# Reading a Protein Interface by Substitution: A Minibinder on a DUF1697 Domain

## The surface and the starting design

The binder covered a surface with two characters. One part was the exposed edge of a β-sheet, where a strand from a partner can pair backbone to backbone. The other was a helical face, largely apolar but dotted with acidic and amide side chains. The target was a DUF1697 domain-containing protein from Bacteroidota, and the binder was a minibinder of 67 residues.

Target sequence: MADLKKLCESLGLKNVQTYIQSGNLIFELEQPEPISVLEARLQKAFSEAFGFGIPVLIRTAAEWADSIAKNPFLNEEHLDIDRLHLTCLKELPSPDLLEKIKTFQYLPDRFEIVGRDVFIFCAAGYGTSKLVNSFFESKLKTQATTRNWKTVMQLNEMIMNK

Starting binder sequence: VNPDELETEEEYLEAMREARARGDGALVARVYFDAIYKFGEPSREIRELWLEEARRYSNVRVAVLRF

Structure prediction before any mutation:
């Protein structure tokens, strides 16, 4: 990920940190920039640099912390947090799509949608679940990116250590 | 402070104040998230203190790429 960090720095992003090979970045902006503009700018630059389309989803520090706070599965006693995942949605899904997606049931695996966040519990682990990134992209008709809960929490810790 | 030892919303709020005063943002966040777990909806005072702490990171962004 050293090449990704260098590319980010060339784009004017400050204090860039990367985390693991899945493409997680934490950085600072010197000048305010609307999130959608920043997403488009980075997506263009990364796609050109790597030679294929790379969706970029960006959240503020406050939004990331808020997403962690809103996870409804954290209110369940004895739930194994190693079975939790977060799917970040680029766009807010329409109410019709939210209603329709609820008809898909893959128990014991569960999901809950709050705003642009899909909280996922995979009872037997993510690798065997039907609740994968492409499922939510297809049903909710928006780009999405999924991370395990350990990664979500580590990114928050890195944010708070800035 | 150990968040497992906190019981009341006032105790959570005070722990957040102490962590914030020491510049320990990770502990502030940990106590805040534990309060949500314990109470569901934290009090206005707890939420406002978290928002105040979050201002320190107003220029920080997290990006998740789909490779």
């Amino acid at each position: 990920m050293a090449d990704l960090k260098k590319l980010c720095e060339s784009l004017g992003l400050k204090n860039v940190q990367t985390y693991i090979q899945s493409g997680n970045l934490i950085f600072e902006l010197e000048q305010p920039e609307p999130i959608s503009v920043l997403e488009a700018r980075l997506q263009k630059a990364f796609s050109e640099a790597f030679g294929f389309g790379i969706p970029v989803l960006i959240r503020t520090a406050a939004e990331w912390a808020d997403s962690i706070a809103k996870n409804p599965f954290l209110n369940e006693e004895h739930l194994d947090i190693d079975r939790l995942h977060l799917t970040c949605l680029k766009e807010l899904p329409s109410p019709d799509l939210l209603e329709k997606i609820k008809t898909f049931q893959y128990l014991p695996d569960r999901f809950e949608i709050v705003g642009r966040d899909v909280f996922i519990f995979c009872a037997a682990g993510y690798g065997t679940s039907k609740l994968v990134n492409s499922f939510f992209e297809s049903k909710l008709k928006t780009q999405a990116t999924t991370r395990n809960w350990k990664t979500v929490m580590q990114l928050n810790e890195m944010i708070m250590n800035k | 402070v150990n968040p497992d030892e906190l019981e009341t919303e006032e105790e959570y709020l005070e722990a957040m104040r102490e962590a914030r005063a020491r510049g320990d943002g990770a502990l502030v966040a940990r106590v805040y998230f534990d309060a949500i777990y314990k109470f569901g909806e934290p009090s206005r005072e707890i939420r406002e203190l978290w928002l105040e702490e979050a201002r320190r990171y107003s220029n920080v962004r997290v990006a998740v790429l789909r490779f």

Binder strand 1 (Val60 to Leu65) ran along target residues Leu25 to Leu29 and Pro55 to Ala61. Binder helices 2 and 3 lay against target helix residues Ala65 to Ala69 and the C-terminal stretch from Met153 to Asn161. Each trial below was compared with the baseline, the best design so far.

Structures and outcomes alike are a prediction model's reading of the interface; nothing here was measured in a laboratory.

## Trial 1: p.Asn59Gly + p.Val62Thr + p.Val64Asp

Applied to this binder, p.Asn59Gly + p.Val62Thr + p.Val64Asp was predicted to be strongly detrimental to binding the target. The baseline stayed as it was.

In the baseline, binder Asn59 and Val62 paired through their backbones with target Leu29 and Arg59. Val62 also packed against Ile26, Trp64 and Ile159, while Val64 paired with Leu57 and packed on it, Thr145 and Arg147. With the substitutions, the model could not place these residues with confidence. A likely reason is that two apolar strand residues became polar, one of them charged, beside apolar target side chains. The trial cannot divide the blame among the three.

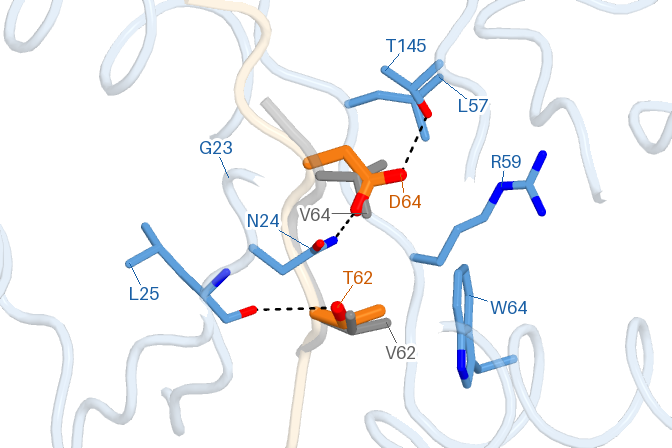
Close-up of p.Val62Thr + p.Val64Asp, with the old side chains gray, the new ones orange and target residues, including Leu25, Leu57, Arg59 and Trp64, blue. These views use one predicted model apiece and draw its polar contacts as dashes; a bond that most other predictions lack is treated as absent in the text.

## Trial 2: p.Glu9Gln

When p.Glu9Gln was applied, predicted contact with the target should persist essentially unchanged. The substitution was not carried forward.

Residue 9 sits in binder helix 1 and had no lasting target contact as either glutamate or glutamine. Removing a charge there probably mattered little because the side chain points at nothing on the target. Binder Arg66 lost its packing on target Glu137, a small shift with no evident effect on the outcome.

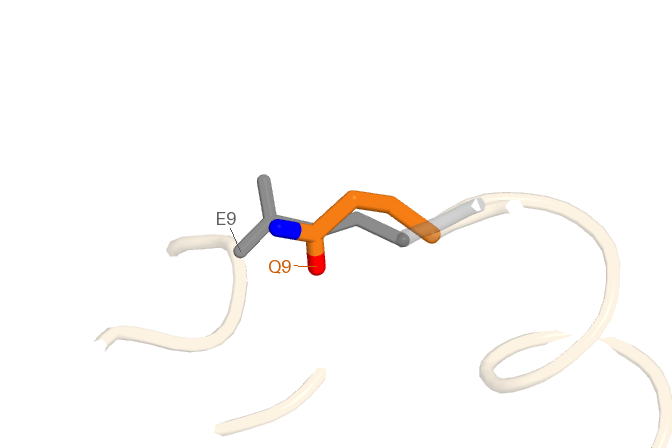
Close-up of p.Glu9Gln, where no target residue is close enough to be drawn.

## Trial 3: p.Phe33Leu

p.Phe33Leu was expected to leave binding about as it was, so the baseline kept its phenylalanine.

Phe33, in binder helix 2, packed on target Ala65, Ile68, Ala69 and Asn156. Leu33 kept Ile68, gained Met153 and lost the other three. Leucine is smaller but still apolar, which may be why the exchange cost little. Elsewhere, binder Asn59 came to pack on target Glu28.

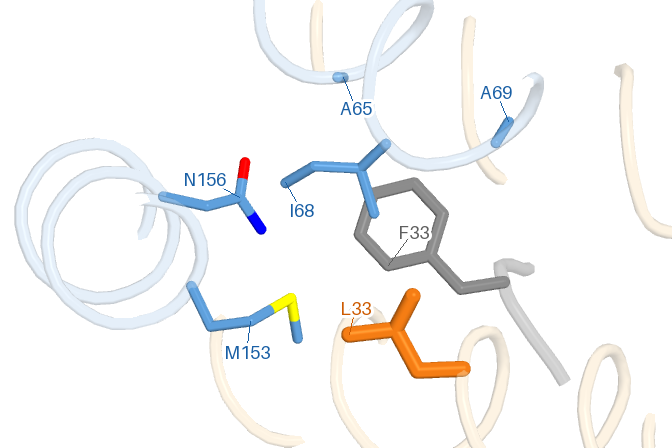
Close-up of p.Phe33Leu with target residues Ala65, Ile68, Ala69, Met153 and Asn156.

## Trial 4: p.Ile36Thr

p.Ile36Thr was likely, relative to the baseline, to be highly beneficial for binding the target, by the model's prediction. Thr36 was carried forward into a new baseline.

Ile36, in binder helix 2, had packed on target Ala69; Thr36 made only a glancing contact with Leu74. The gains lay elsewhere on the same helix: binder Ala26 formed a backbone-backbone hydrogen bond with Met160 and packed on Asn161, and Arg30 packed on Glu157. Threonine is smaller and more polar, so it may have let the helix settle differently, but the contacts do not fully explain so large a gain.

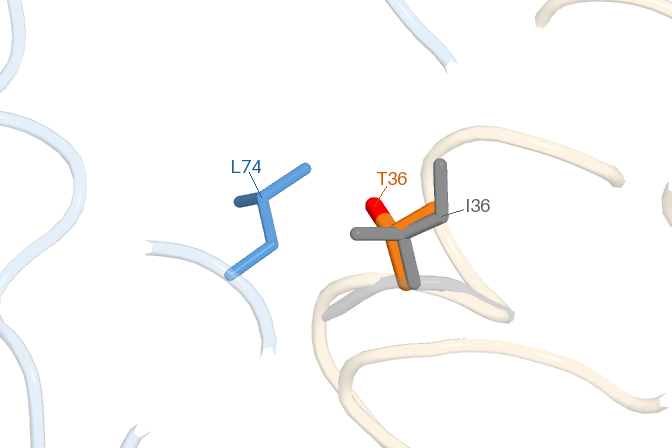
Close-up of p.Ile36Thr with target Leu74, the old binder laid onto the new pose.

## Trial 5: p.Ala26Leu

Applied to this binder, p.Ala26Leu was predicted to be strongly detrimental to binding the target. Ala26 was retained.

Ala26 had just gained its backbone bond to target Met160 and its packing on Asn161. Leu26 lost both and packed on Glu157 instead. Binder Arg30 no longer packed on Glu157, and Glu41 lost a backbone hydrogen bond to Asn75. One plausible reason is that an apolar side chain is a poor companion for a charged glutamate.

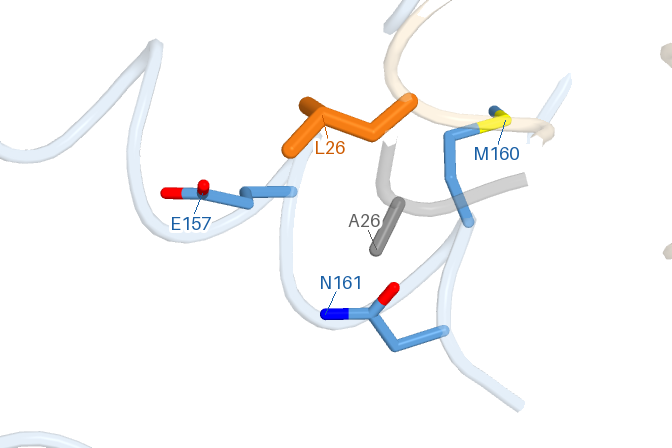
Close-up of p.Ala26Leu with target residues Glu157, Met160 and Asn161.

## Trial 6: p.Gly40Ile

When p.Gly40Ile was applied, predicted contact with the target should weaken greatly. The baseline kept Gly40.

Gly40 lies in a binder loop and only brushed target Leu74 and Asn75; Ile40 had no lasting contact at all. The losses appeared at a distance, where Ala26 gave up Met160 and Asn161, and Arg30 gave up its packing on Glu157. Glycine allows backbone shapes that a branched residue resists, so the loop may have shifted and taken the helix with it.

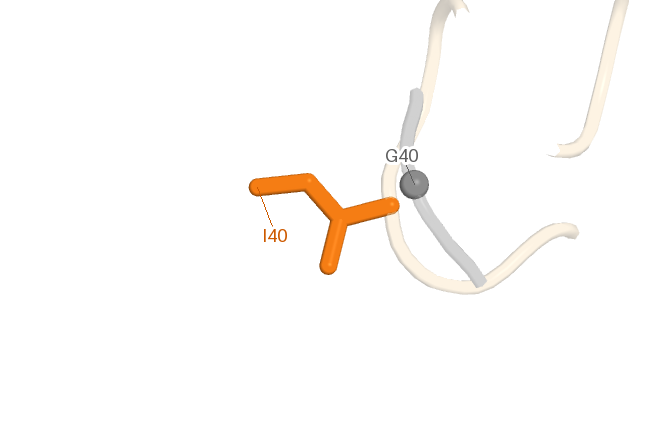
Close-up of p.Gly40Ile, the old binder laid onto the new pose, where no target residue is close enough to be drawn.

## Trial 7: p.Gly25Ser + p.Arg30Ala + p.Val64Asp

p.Gly25Ser + p.Arg30Ala + p.Val64Asp was expected to weaken binding severely, and none of the three was kept.

Before the change, binder Arg30 formed a salt bridge with target Glu157, Val64 paired with and packed on Leu57, and Gly25 grazed Met160. Afterwards none of the three could be placed confidently. Aspartate at 64 also featured in the first trial, and a charge beside apolar Leu57 is a reasonable suspect. Losing Arg30's positive charge could have contributed too, and the combination does not separate them.

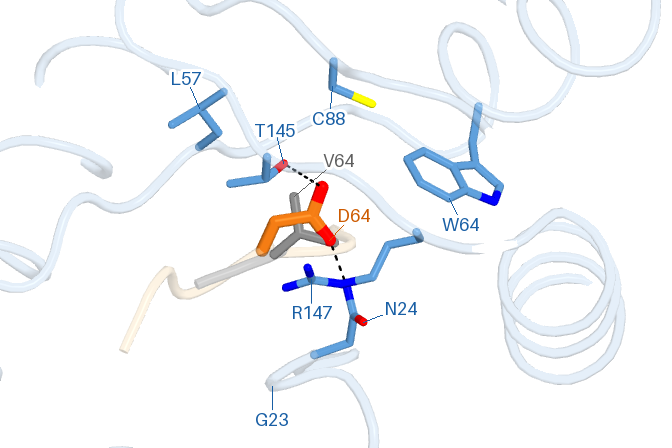
Close-up of p.Val64Asp with target residues including Leu57, Trp64, Cys88, Thr145 and Arg147.

## Trial 8: p.Trp50Phe

p.Trp50Phe was likely, relative to the baseline, to be beneficial for binding the target, again as a prediction. Phe50 joined Thr36 in the new baseline.

Trp50, in binder helix 3, packed on target Ala65, Ile68, Asn156 and Met160, and its side chain bonded to the backbone of Ala65. Phe50 gave up that hydrogen bond but kept all four packing partners, while binder Val28 and Ala29 gained packing on Met160. The smaller aromatic ring may simply fit this apolar patch more easily, though the contacts alone do not settle why it came out ahead.

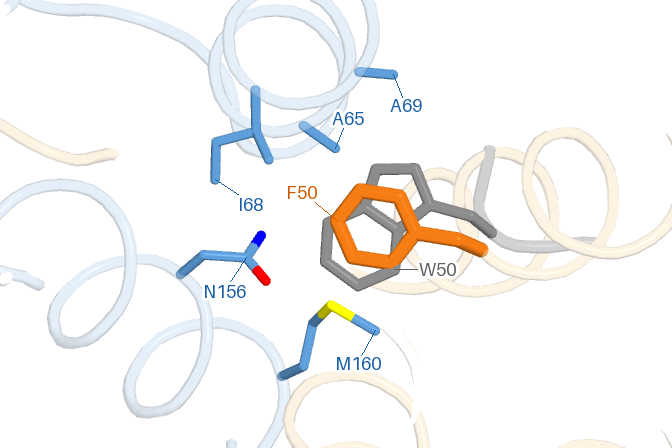
Close-up of p.Trp50Phe with target residues Ala65, Ile68, Ala69, Asn156 and Met160.

## Trial 9: p.Asn59Leu + p.Ala63Gly + p.Leu65Met

Applied to this binder, p.Asn59Leu + p.Ala63Gly + p.Leu65Met was predicted to be neutral for binding the target. The baseline was unchanged.

All three residues kept their backbone pairing, with target Leu29, Leu25 and Gly23 respectively. Leu59 exchanged a side-chain hydrogen bond to Glu28 for packing on Leu29, Gln31 and Pro32. Gly63 lost its packing on Leu25 and Ile58, and Met65 lost only Leu4 from a broad apolar set. The retained backbone pairing may have cushioned the changes, though opposing individual effects could be hidden in the sum.

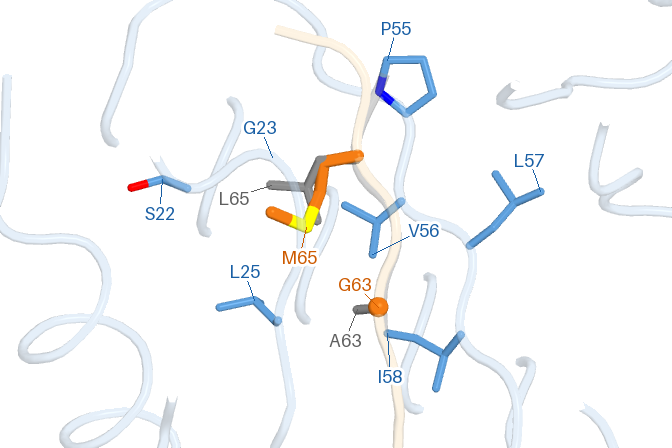
Close-up of p.Ala63Gly + p.Leu65Met with target residues including Gly23, Leu25, Val56 and Ile58.

## Trial 10: p.Arg61Lys

When p.Arg61Lys was applied, predicted contact with the target should persist with little overall change. Arg61 stayed in the baseline.

Residue 61, in the binder strand, kept its backbone pairing with target Phe27 and its packing on Phe27, Ile58 and Thr60. Lysine exchanged Leu29 for Ile35. Both side chains are long and positively charged, which probably explains the tolerance. Binder Phe33 lost its packing on Ile68 and Asn156, without a predicted penalty overall.

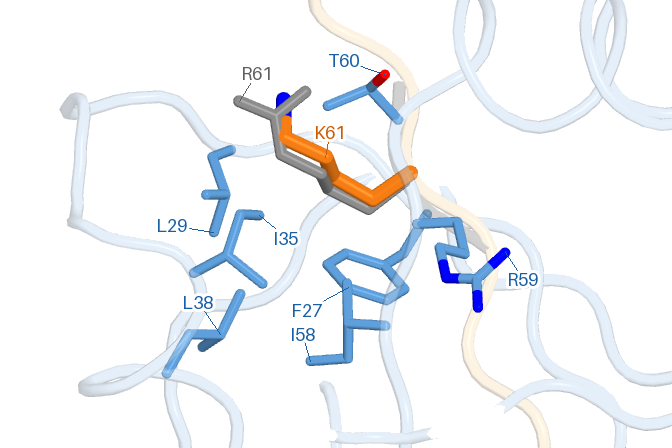
Close-up of p.Arg61Lys with target residues including Phe27, Leu29, Ile35, Ile58 and Thr60.

## Trial 11: p.Tyr32Leu + p.Glu41Ser + p.Arg61Phe

p.Tyr32Leu + p.Glu41Ser + p.Arg61Phe was expected to weaken binding, and the baseline carried on without them.

Phe61 kept every contact of Arg61 and added target Ile35. Leu32 moved from a light touch on Ile68 and Ala69 to packing on Met153, while Ser41 lost Glu41's packing on Asn75. Binder Asn59 also stopped packing on Glu28. The shorter serine may reach Asn75 less well, but no single substitution can be held responsible, and the contacts do not clearly account for the decline.

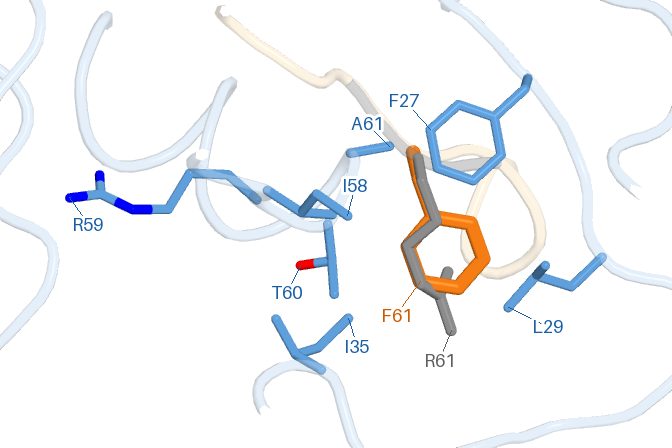
Close-up of p.Arg61Phe with target residues including Phe27, Leu29, Ile35, Ile58 and Thr60.

## Trial 12: p.Tyr57His

p.Tyr57His was likely, relative to the baseline, to be neutral for binding the target, by prediction. Tyr57 remained.

In the loop before the binder strand, Tyr57 used its side chain to bond to the backbone of target Met160 and packed on Ile159, Met160 and Lys162. His57 packed only on Met160 but formed side-chain hydrogen bonds to the backbone of all three residues. Both are aromatic and can hydrogen bond, so polar contact may have offset lost packing. Ala26 lost its backbone bond to Met160 here, so that loss does not always go with a worse prediction.

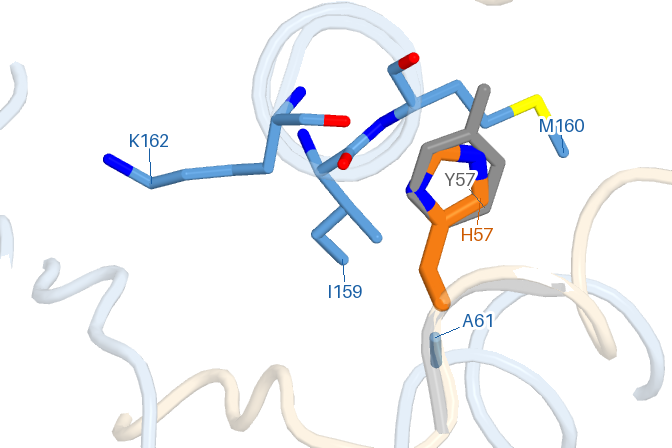
Close-up of p.Tyr57His with target residues Ala61, Ile159, Met160 and Lys162.

## Trial 13: p.Tyr37Arg

Applied to this binder, p.Tyr37Arg was predicted to be neutral for binding the target. The baseline kept Tyr37.

Residue 37, near the end of binder helix 2, packed on target Ile81 before and after. Arginine's long carbon chain can probably cover an isoleucine about as well as tyrosine's ring does.

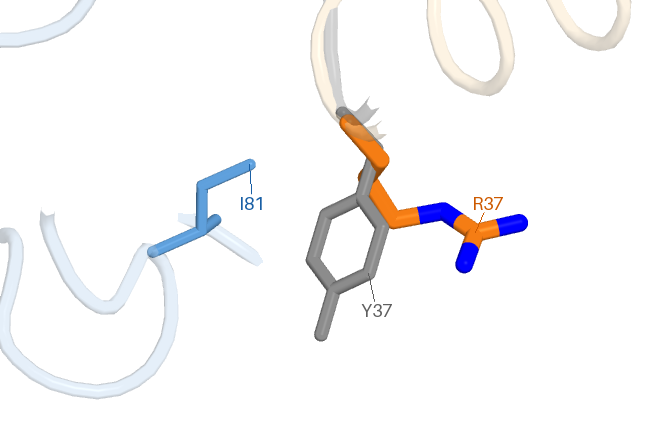
Close-up of p.Tyr37Arg with target Ile81.

## Trial 14: p.Gly25Arg + p.Arg30Asn + p.Glu41Asn

When p.Gly25Arg + p.Arg30Asn + p.Glu41Asn was applied, predicted contact with the target should weaken greatly. None was adopted.

Arg25 still only grazed target Met160, and Asn41 packed on Asn75 while adding a hydrogen bond to it. Asn30, however, lost Arg30's salt bridge with Glu157 and barely reached that residue. Losing this charge pairing is the most visible candidate for the decline, but the three changes were never separated.

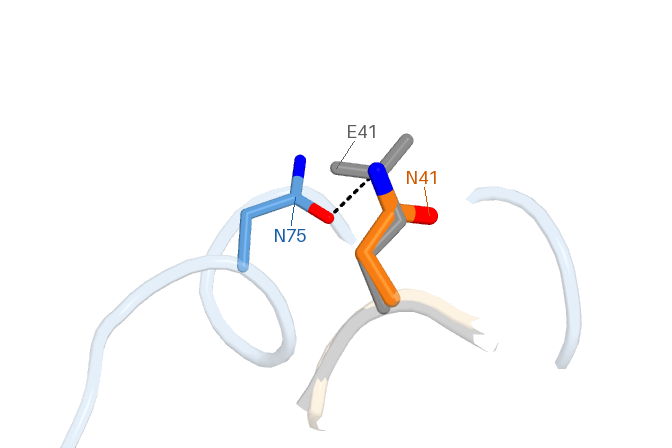
Close-up of p.Glu41Asn with target Asn75.

## Trial 15: p.Glu41Asp

p.Glu41Asp was expected to leave binding about as it was, and Glu41 stayed.

Both acids packed on target Asn75 from the binder loop. They carry the same charge and differ by one carbon in length, a likely reason for the small effect. Binder Phe33 again lost Ile68 and Asn156 without a predicted penalty.

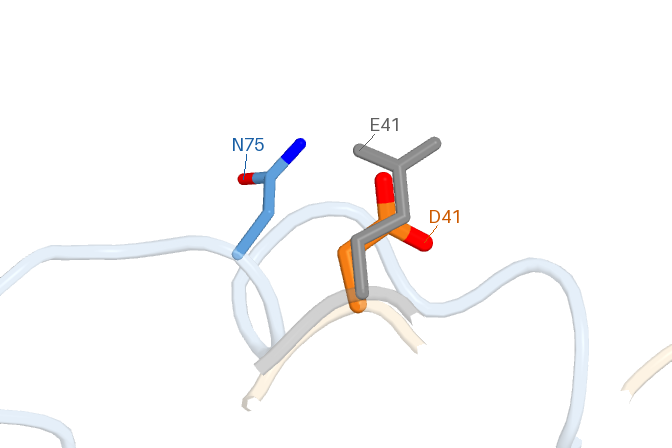
Close-up of p.Glu41Asp with target Asn75.

## Trial 16: p.Tyr12Phe + p.Phe33Arg + p.Asp34His

p.Tyr12Phe + p.Phe33Arg + p.Asp34His was likely, relative to the baseline, to be beneficial for binding the target, according to the prediction. All three were carried forward.

Phe33 had packed on target Ile68, Met153 and Asn156. Arg33 kept Met153 and formed a salt bridge with Glu157, placing a second positive charge near the one on Arg30. Residues 12 and 34 had no lasting target contact before or after. The new charge pairing is a plausible source of the gain, but Phe12 and His34 arrived with it and may have helped.

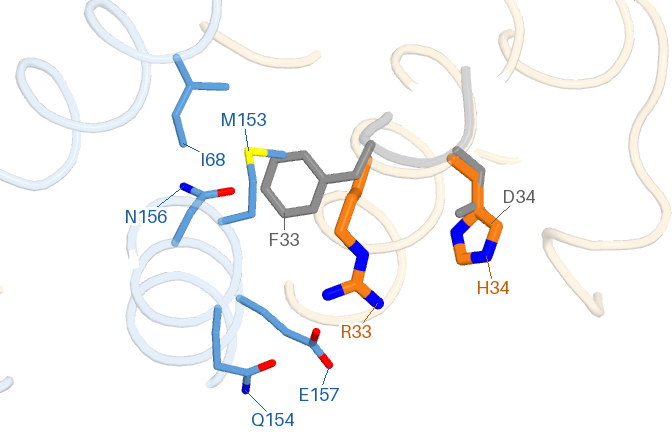
Close-up of p.Phe33Arg + p.Asp34His with target residues Ile68, Met153, Gln154, Asn156 and Glu157.

## Trial 17: p.Ala26Lys

Applied to this binder, p.Ala26Lys was predicted to be neutral for binding the target. Ala26 was kept.

Lys26 preserved both the backbone bond to target Met160 and the packing on Asn161, contacts that Leu26 had lost. Lysine's charged end can probably stay in water, which would make its length easier to accommodate than leucine's apolar bulk.

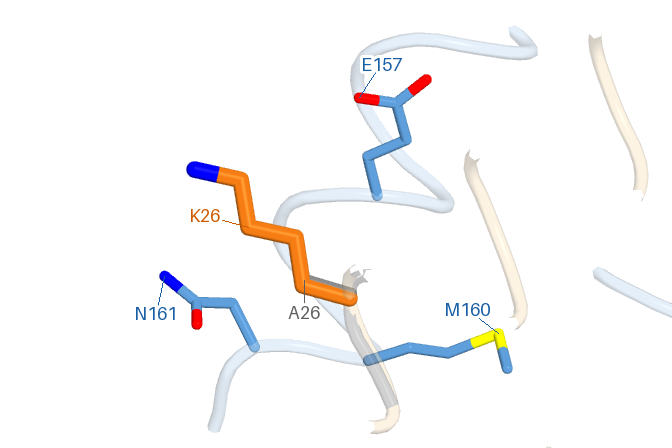
Close-up of p.Ala26Lys with target residues Glu157, Met160 and Asn161.

## The final design

The best design overall was the one from Trial 16. It carried p.Tyr12Phe, p.Phe33Arg, p.Asp34His, p.Ile36Thr and p.Trp50Phe, and was predicted to bind far better than the start.

Final binder sequence: VNPDELETEEEFLEAMREARARGDGALVARVYRHATYKFGEPSREIRELFLEEARRYSNVRVAVLRF

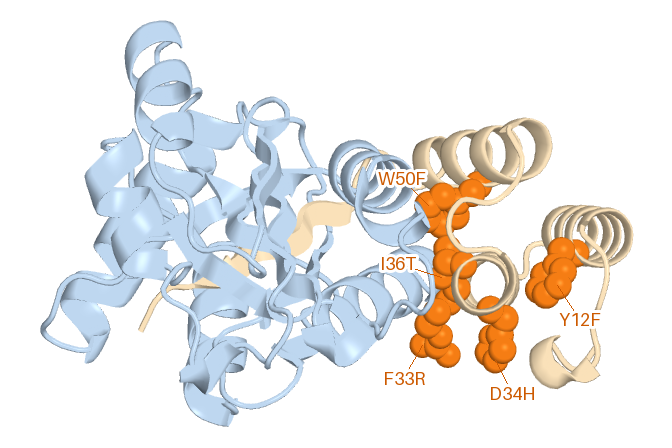
The whole final complex, with the target pale blue, the binder pale orange and the side chains that differ from the start shown as orange spheres.

## What this target wants from a binder

The predictions favored a binder strand, residues 60 to 65, paired along the target's sheet edge. Position 64 appeared to want an apolar residue such as valine: both combinations containing aspartate there fared far worse, though it was never tested alone. Position 65 suited a large apolar side chain, and methionine was tolerated within a neutral combination. At 61, lysine could replace arginine; phenylalanine was tried only in a combination that did worse.

On the helical face, position 50 favored phenylalanine over tryptophan against Ala65, Ile68, Asn156 and Met160. Target Glu157 appeared to welcome positive charge. Both combinations that removed Arg30 declined sharply, and the one that introduced Arg33 improved, although neither effect was isolated. Position 36 favored threonine over isoleucine, position 26 accepted alanine or lysine but not leucine, and position 57 accepted tyrosine or histidine.

The predictions advised against isoleucine at loop position 40, where glycine served better. At 41, either acid was acceptable. Position 9, away from the target, offered little to gain from the one change tried.